Q: What is the target, and where does the binder sit on it?

A: It is a beta/gamma crystallin domain-containing protein from Streptomyces, possibly just one domain of it. The site spans strands and loops rich in aromatic residues. All structures and binding effects here are computed, not measured.

Q: The target sequence is: MTSAALLTSLSLGATSASAINGVDCGPAEFLKLQVHDGAWGFEWCFANAGEYPFATILWATKIETGNNRVQWFGDGRWQPAQPIEKWTTFTWPNYPGGVRIDRIRIL

The starting minibinder, 65 residues long, is: MRVTLSYPGQPPLPVEAEDMAFAQEVQFSAVRLAREGAKKGKSPAELMRIAQREIERLKRLKRAA

How do they meet?

A: The binder's first strand pairs with the target's backbone at G41 and E43. Its first helix lies across target F42, W44 and Y52, and both helices touch target W40. Each mutant is built on and compared with the reference, the best design so far.

Q: Is M20L likely to harm binding?

A: Yes, a large loss is predicted. In the first helix, M20 rests against target G22, W44, F46 and Y52. Leucine picks up target N21 but loses W44, and binder Q27 loses its hydrogen bond to target D37. The shorter, branched side chain probably fits this aromatic patch less well.

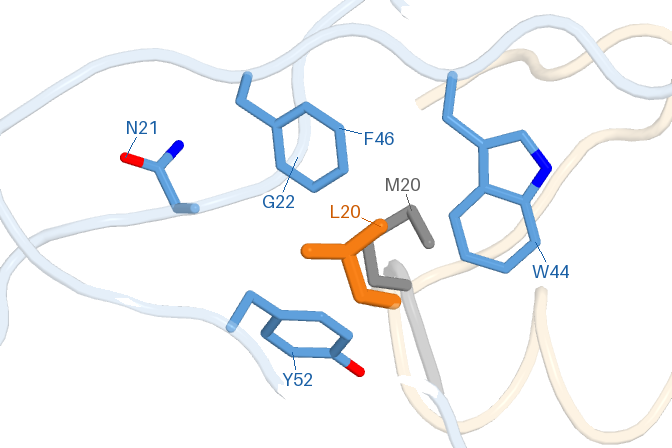
M20L, with the old side chain gray, the new one orange, and target N21, G22, W44, F46 and Y52 blue. The close-ups each come from a single predicted structure, whose polar contacts are dashed; only those that persist from model to model count as bonds in the text.

Q: Does M1K/L5P/A23T gain affinity?

A: No, predicted affinity falls sharply. In the reference, strand residue M1 touches target G22 and V23, L5 touches target W40 and F42, and helix residue A23 grazes target W44. The mutant cannot be placed reliably. Proline may disrupt the strand, but no swap is isolated.

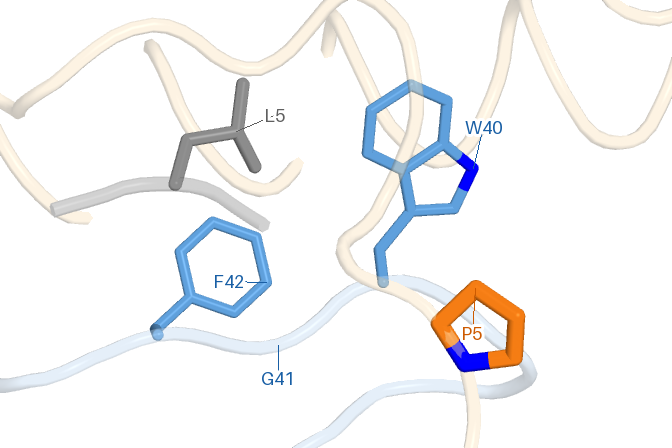
L5P, overlaid on the reference pose, with target W40, G41 and F42.

Q: Does L5G/L47Q/A51L outperform the reference?

A: No, it is predicted to do far worse, and its position on the target is uncertain. L5 and the second helix's L47 and A51 all originally touch target W40. Removing one side chain, making another polar and enlarging the third plausibly spoils the pocket for that ring.

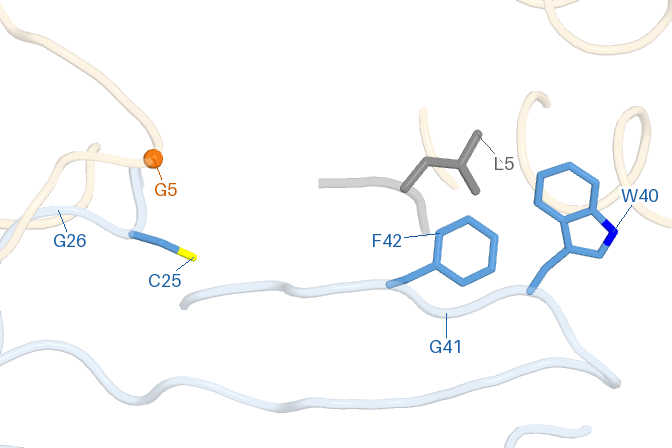
L5G, overlaid on the reference pose, near target W40, G41 and F42.

Q: Is Q52K likely to be harmful?

A: No, likely neutral, and it is not kept. Neither glutamine nor lysine at this second-helix position makes lasting contact with the target.

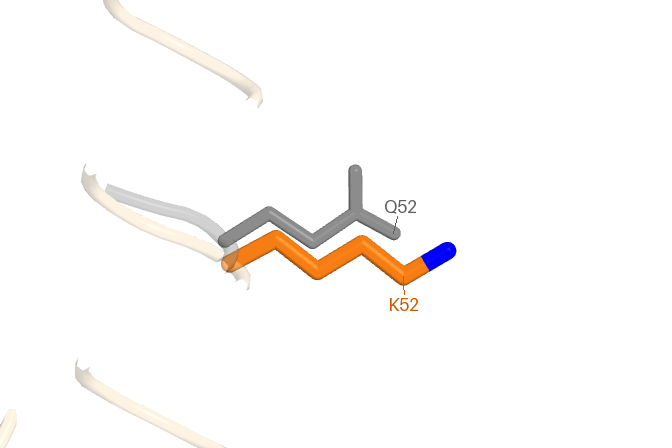
Q52K, with no target residue close enough to draw.

Q: Does T4W/L5W/A34F improve affinity?

A: No, modelled affinity drops. Position 4 keeps its backbone bond to target E43, position 5 still touches target W40 and F42, and position 34 stays against W40. However, binder S6 loses a hydrogen bond to target G41, and binder L47 leaves W40. The added rings may crowd the site.

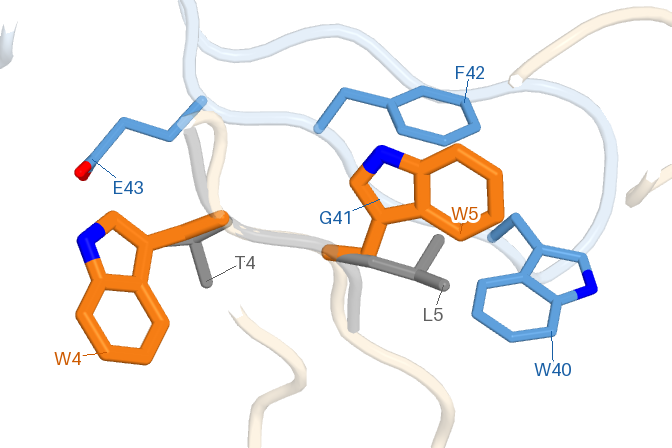
L5W and T4W beside target W40, G41, F42 and E43.

Q: Does T4S beat the reference?

A: No, they are predicted to perform alike, so threonine stays. This strand position bonds to target E43 through its backbone, which serine does too.

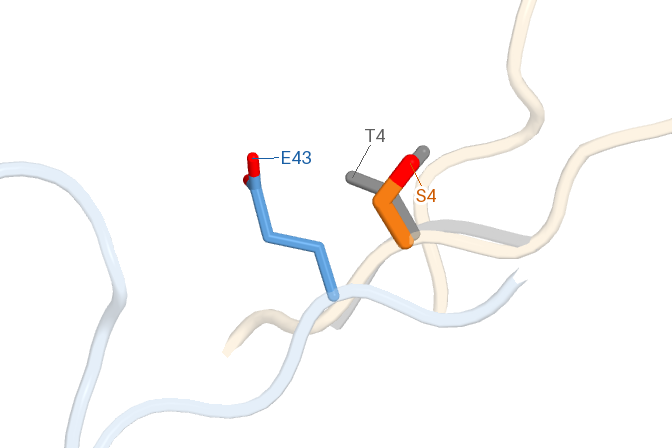
T4S beside target E43.

Q: Is Q27M likely to hurt binding?

A: No, a large benefit is predicted, and this becomes the reference. In the first helix, Q27 hydrogen-bonds to target D37 and T56 while lying on F42 and W44. Methionine gives up those bonds but keeps both rings. Binder F28 now reaches the same rings, and binder A21 gains a backbone hydrogen bond to target Y52, while binder Q24 loses its bond to Y52 and its contact with target F54. A flexible, nonpolar side chain seems to suit this aromatic surface better than an amide.

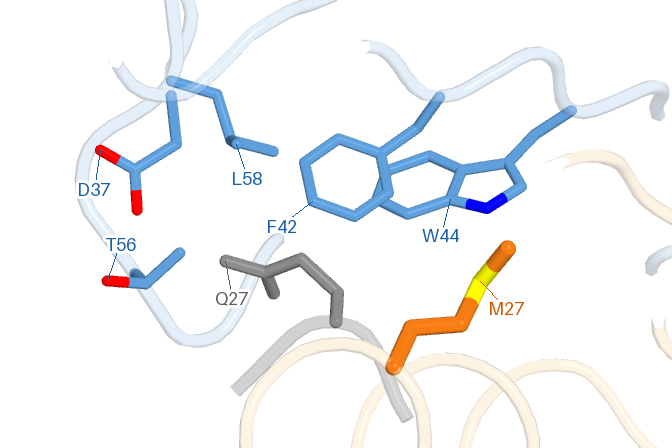
Q27M among target D37, F42, W44, T56 and L58.

Q: Does R2K/Y7L/Q10E raise affinity?

A: No, computed affinity is about unchanged, and the reference stands. Lysine preserves strand position 2's backbone bond to target D24. In the loop, leucine touches target A39 and W40 as tyrosine does, and position 10 has no stable contact either way.

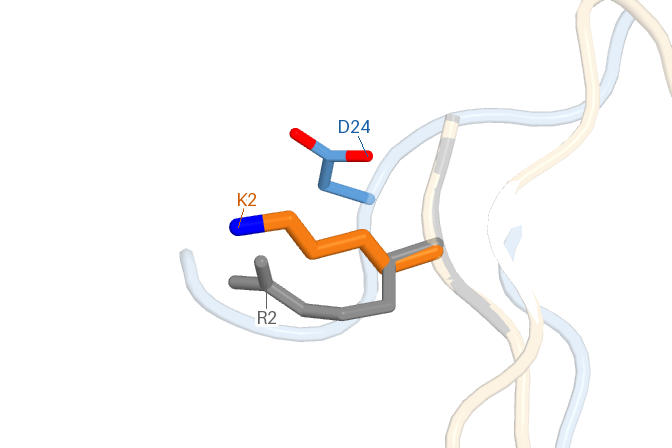
R2K beside target D24.

Q: Does Q52K outperform the reference now that it carries M27?

A: No, the predictions are again similar, and the swap is dropped. Binder position 52 still has no consistent partner on the target.

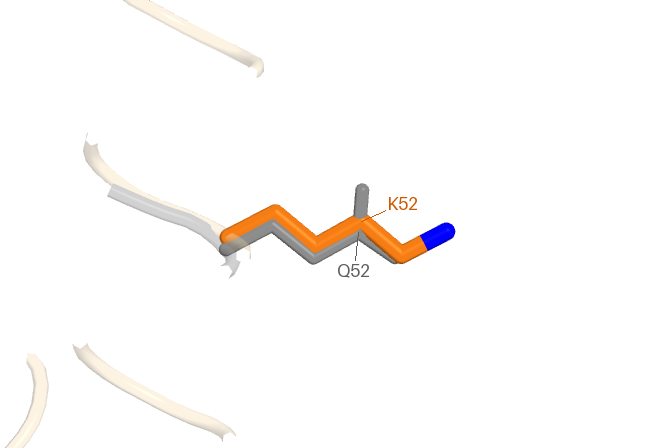
Q52K, with no target residue within drawing range.

Q: Is Y7L/V26A/R35K likely to be harmful?

A: Yes, likely very harmful, though the contacts do not explain it. L7 still meets target A39 and W40, K35 keeps the salt bridge to target D37, and helix position 26 has no lasting target contact. R35's hydrogen bond to the D37 backbone disappears, but so does a possible repulsion between binder E16 and target D24. Since Y7L is tolerated in other company, suspicion falls on the helix swaps, without separating them.

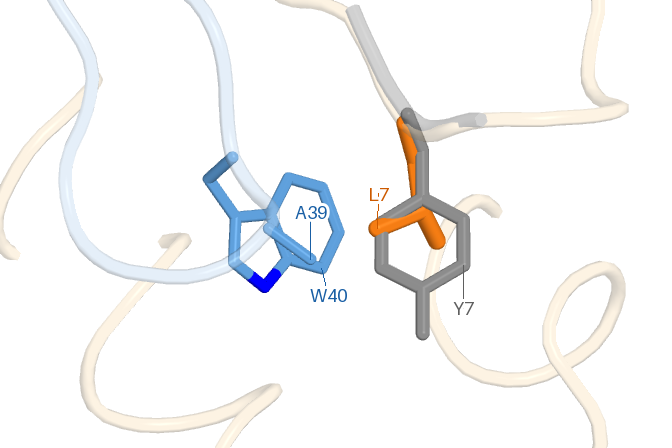
Y7L beside target A39 and W40.

Q: Is L5S/Y7Q/A51F a gain-of-affinity mutant?

A: No, expected affinity is much lower, and no dependable binding arrangement emerges. All three original residues touch target W40. Two polar replacements and a bulky ring may together dismantle its nonpolar surroundings.

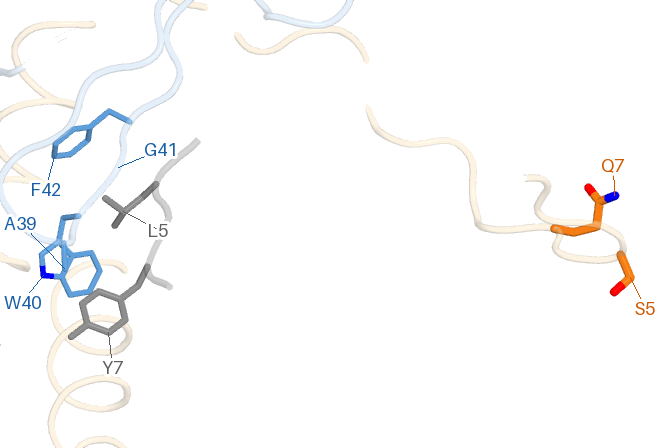
L5S and Y7Q, overlaid on the reference pose, with target A39, W40, G41 and F42.

Q: Does M1F/T4L/A34Y bind better than the reference?

A: No, it is predicted to fall far short. F1 adds target D24 to its contacts with G22 and V23, L4 keeps the backbone bond to target E43, and Y34 stays on target W40. The first helix gains some contacts, but its F28 loses target F42 and W44. Bulk at position 34 might shift that helix, which would fit the A34F mutant too, though neither swap appears alone.

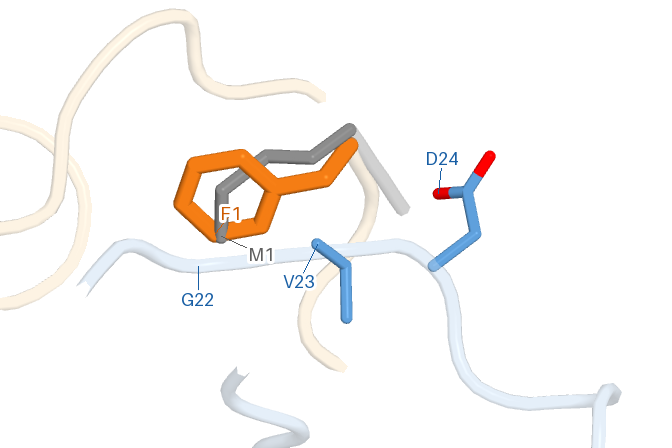
M1F beside target G22, V23 and D24.

Q: Is L5K likely to damage binding?

A: Yes, the predicted damage is severe, leaving no trustworthy placement. This single swap isolates L5, which lies against target W40 and F42. Burying a charge beside those rings is probably costly.

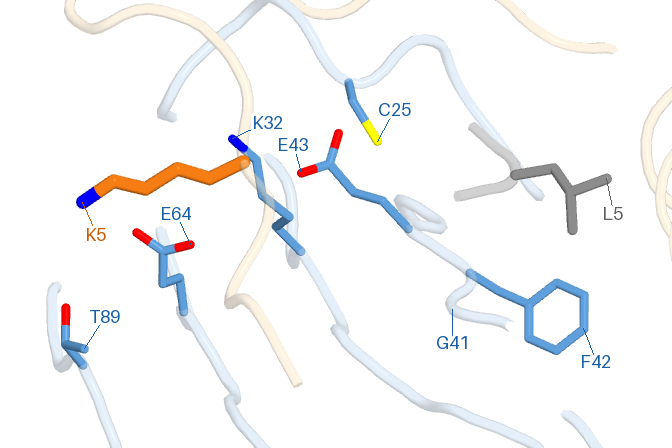
L5K, overlaid on the reference pose, with nearby target residues including G41, F42 and E43.

Q: Is Q24L a gain-of-affinity swap?

A: No, it reduces predicted affinity. In the first helix, Q24 touches target W44, while leucine touches both W44 and Y52. The contacts alone do not explain the loss, though leucine's branched shape may fit poorly.

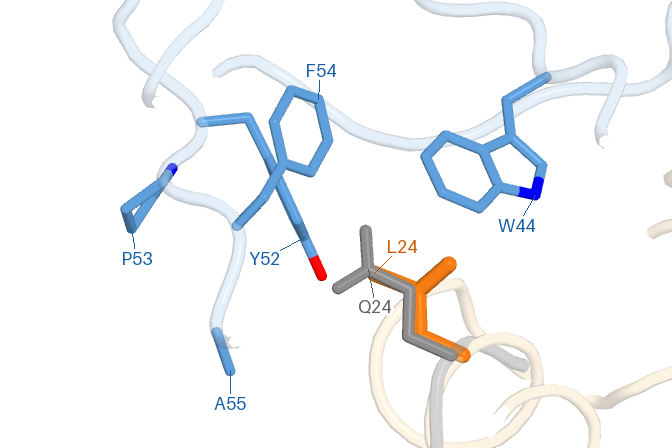
Q24L near target W44, Y52 and F54.

Q: Does A21P outperform the reference?

A: No, they are expected to bind alike, so alanine stays. Proline loses this helix position's backbone hydrogen bond to target Y52 and only brushes that residue, suggesting the bond matters little.

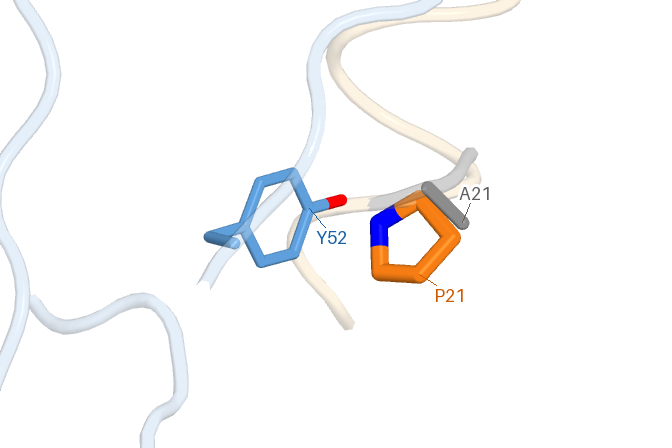
A21P beside target Y52.

Q: Is T4S/Q10E/Q24M likely to be harmful?

A: No, likely beneficial, and all three swaps enter the reference. S4 keeps the backbone bond to target E43, and E10 has no steady partner. Where Q24 touches only target W44, M24 also reaches Y52 and F54. Binder M1 gains target D24 and binder R2 pairs with the backbone of target C25, while binder F28 loses target L58. Methionine's reach across the rings is a plausible explanation, since T4S and Q10E appear in earlier neutral mutants, but Q24M is never tested alone.

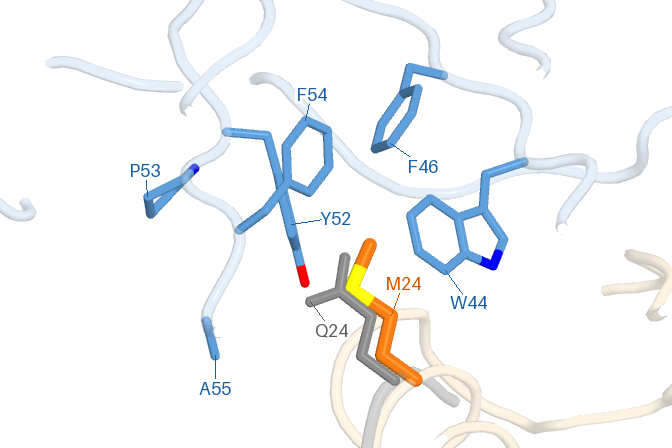
Q24M near target W44, F46, Y52 and F54.

Q: Which design is best overall?

A: The one carrying T4S/Q10E/Q24M/Q27M. It is predicted to bind far better than the start, with a confidently modelled interface. Its sequence is: MRVSLSYPGEPPLPVEAEDMAFAMEVMFSAVRLAREGAKKGKSPAELMRIAQREIERLKRLKRAA

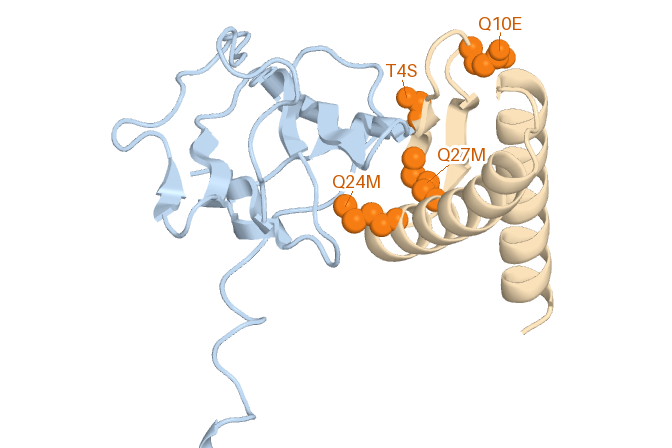
The final complex, with the target pale blue, the binder pale orange, and the side chains changed by T4S/Q10E/Q24M/Q27M as orange spheres.

Q: What does this target want from a binder?

A: The predictions favor flexible, nonpolar side chains over target F42, W44, F46, Y52 and F54. That means methionine at binder positions 20 and 27, and less certainly 24, with F28 alongside. They also favor a strand paired with the target's backbone, carrying leucine at position 5 against target W40 and F42. The best design surrounds W40 with nonpolar side chains, keeps binder A34 and A51 small, and retains R35 against target D37, though the evidence for those three positions comes only from combined swaps.

Serine at binder position 4, proline at 21 and lysine at 52 appear tolerated. The predictions argue against leucine at 20 or 24, lysine at 5, and combinations that crowd target W40 or make its surroundings polar.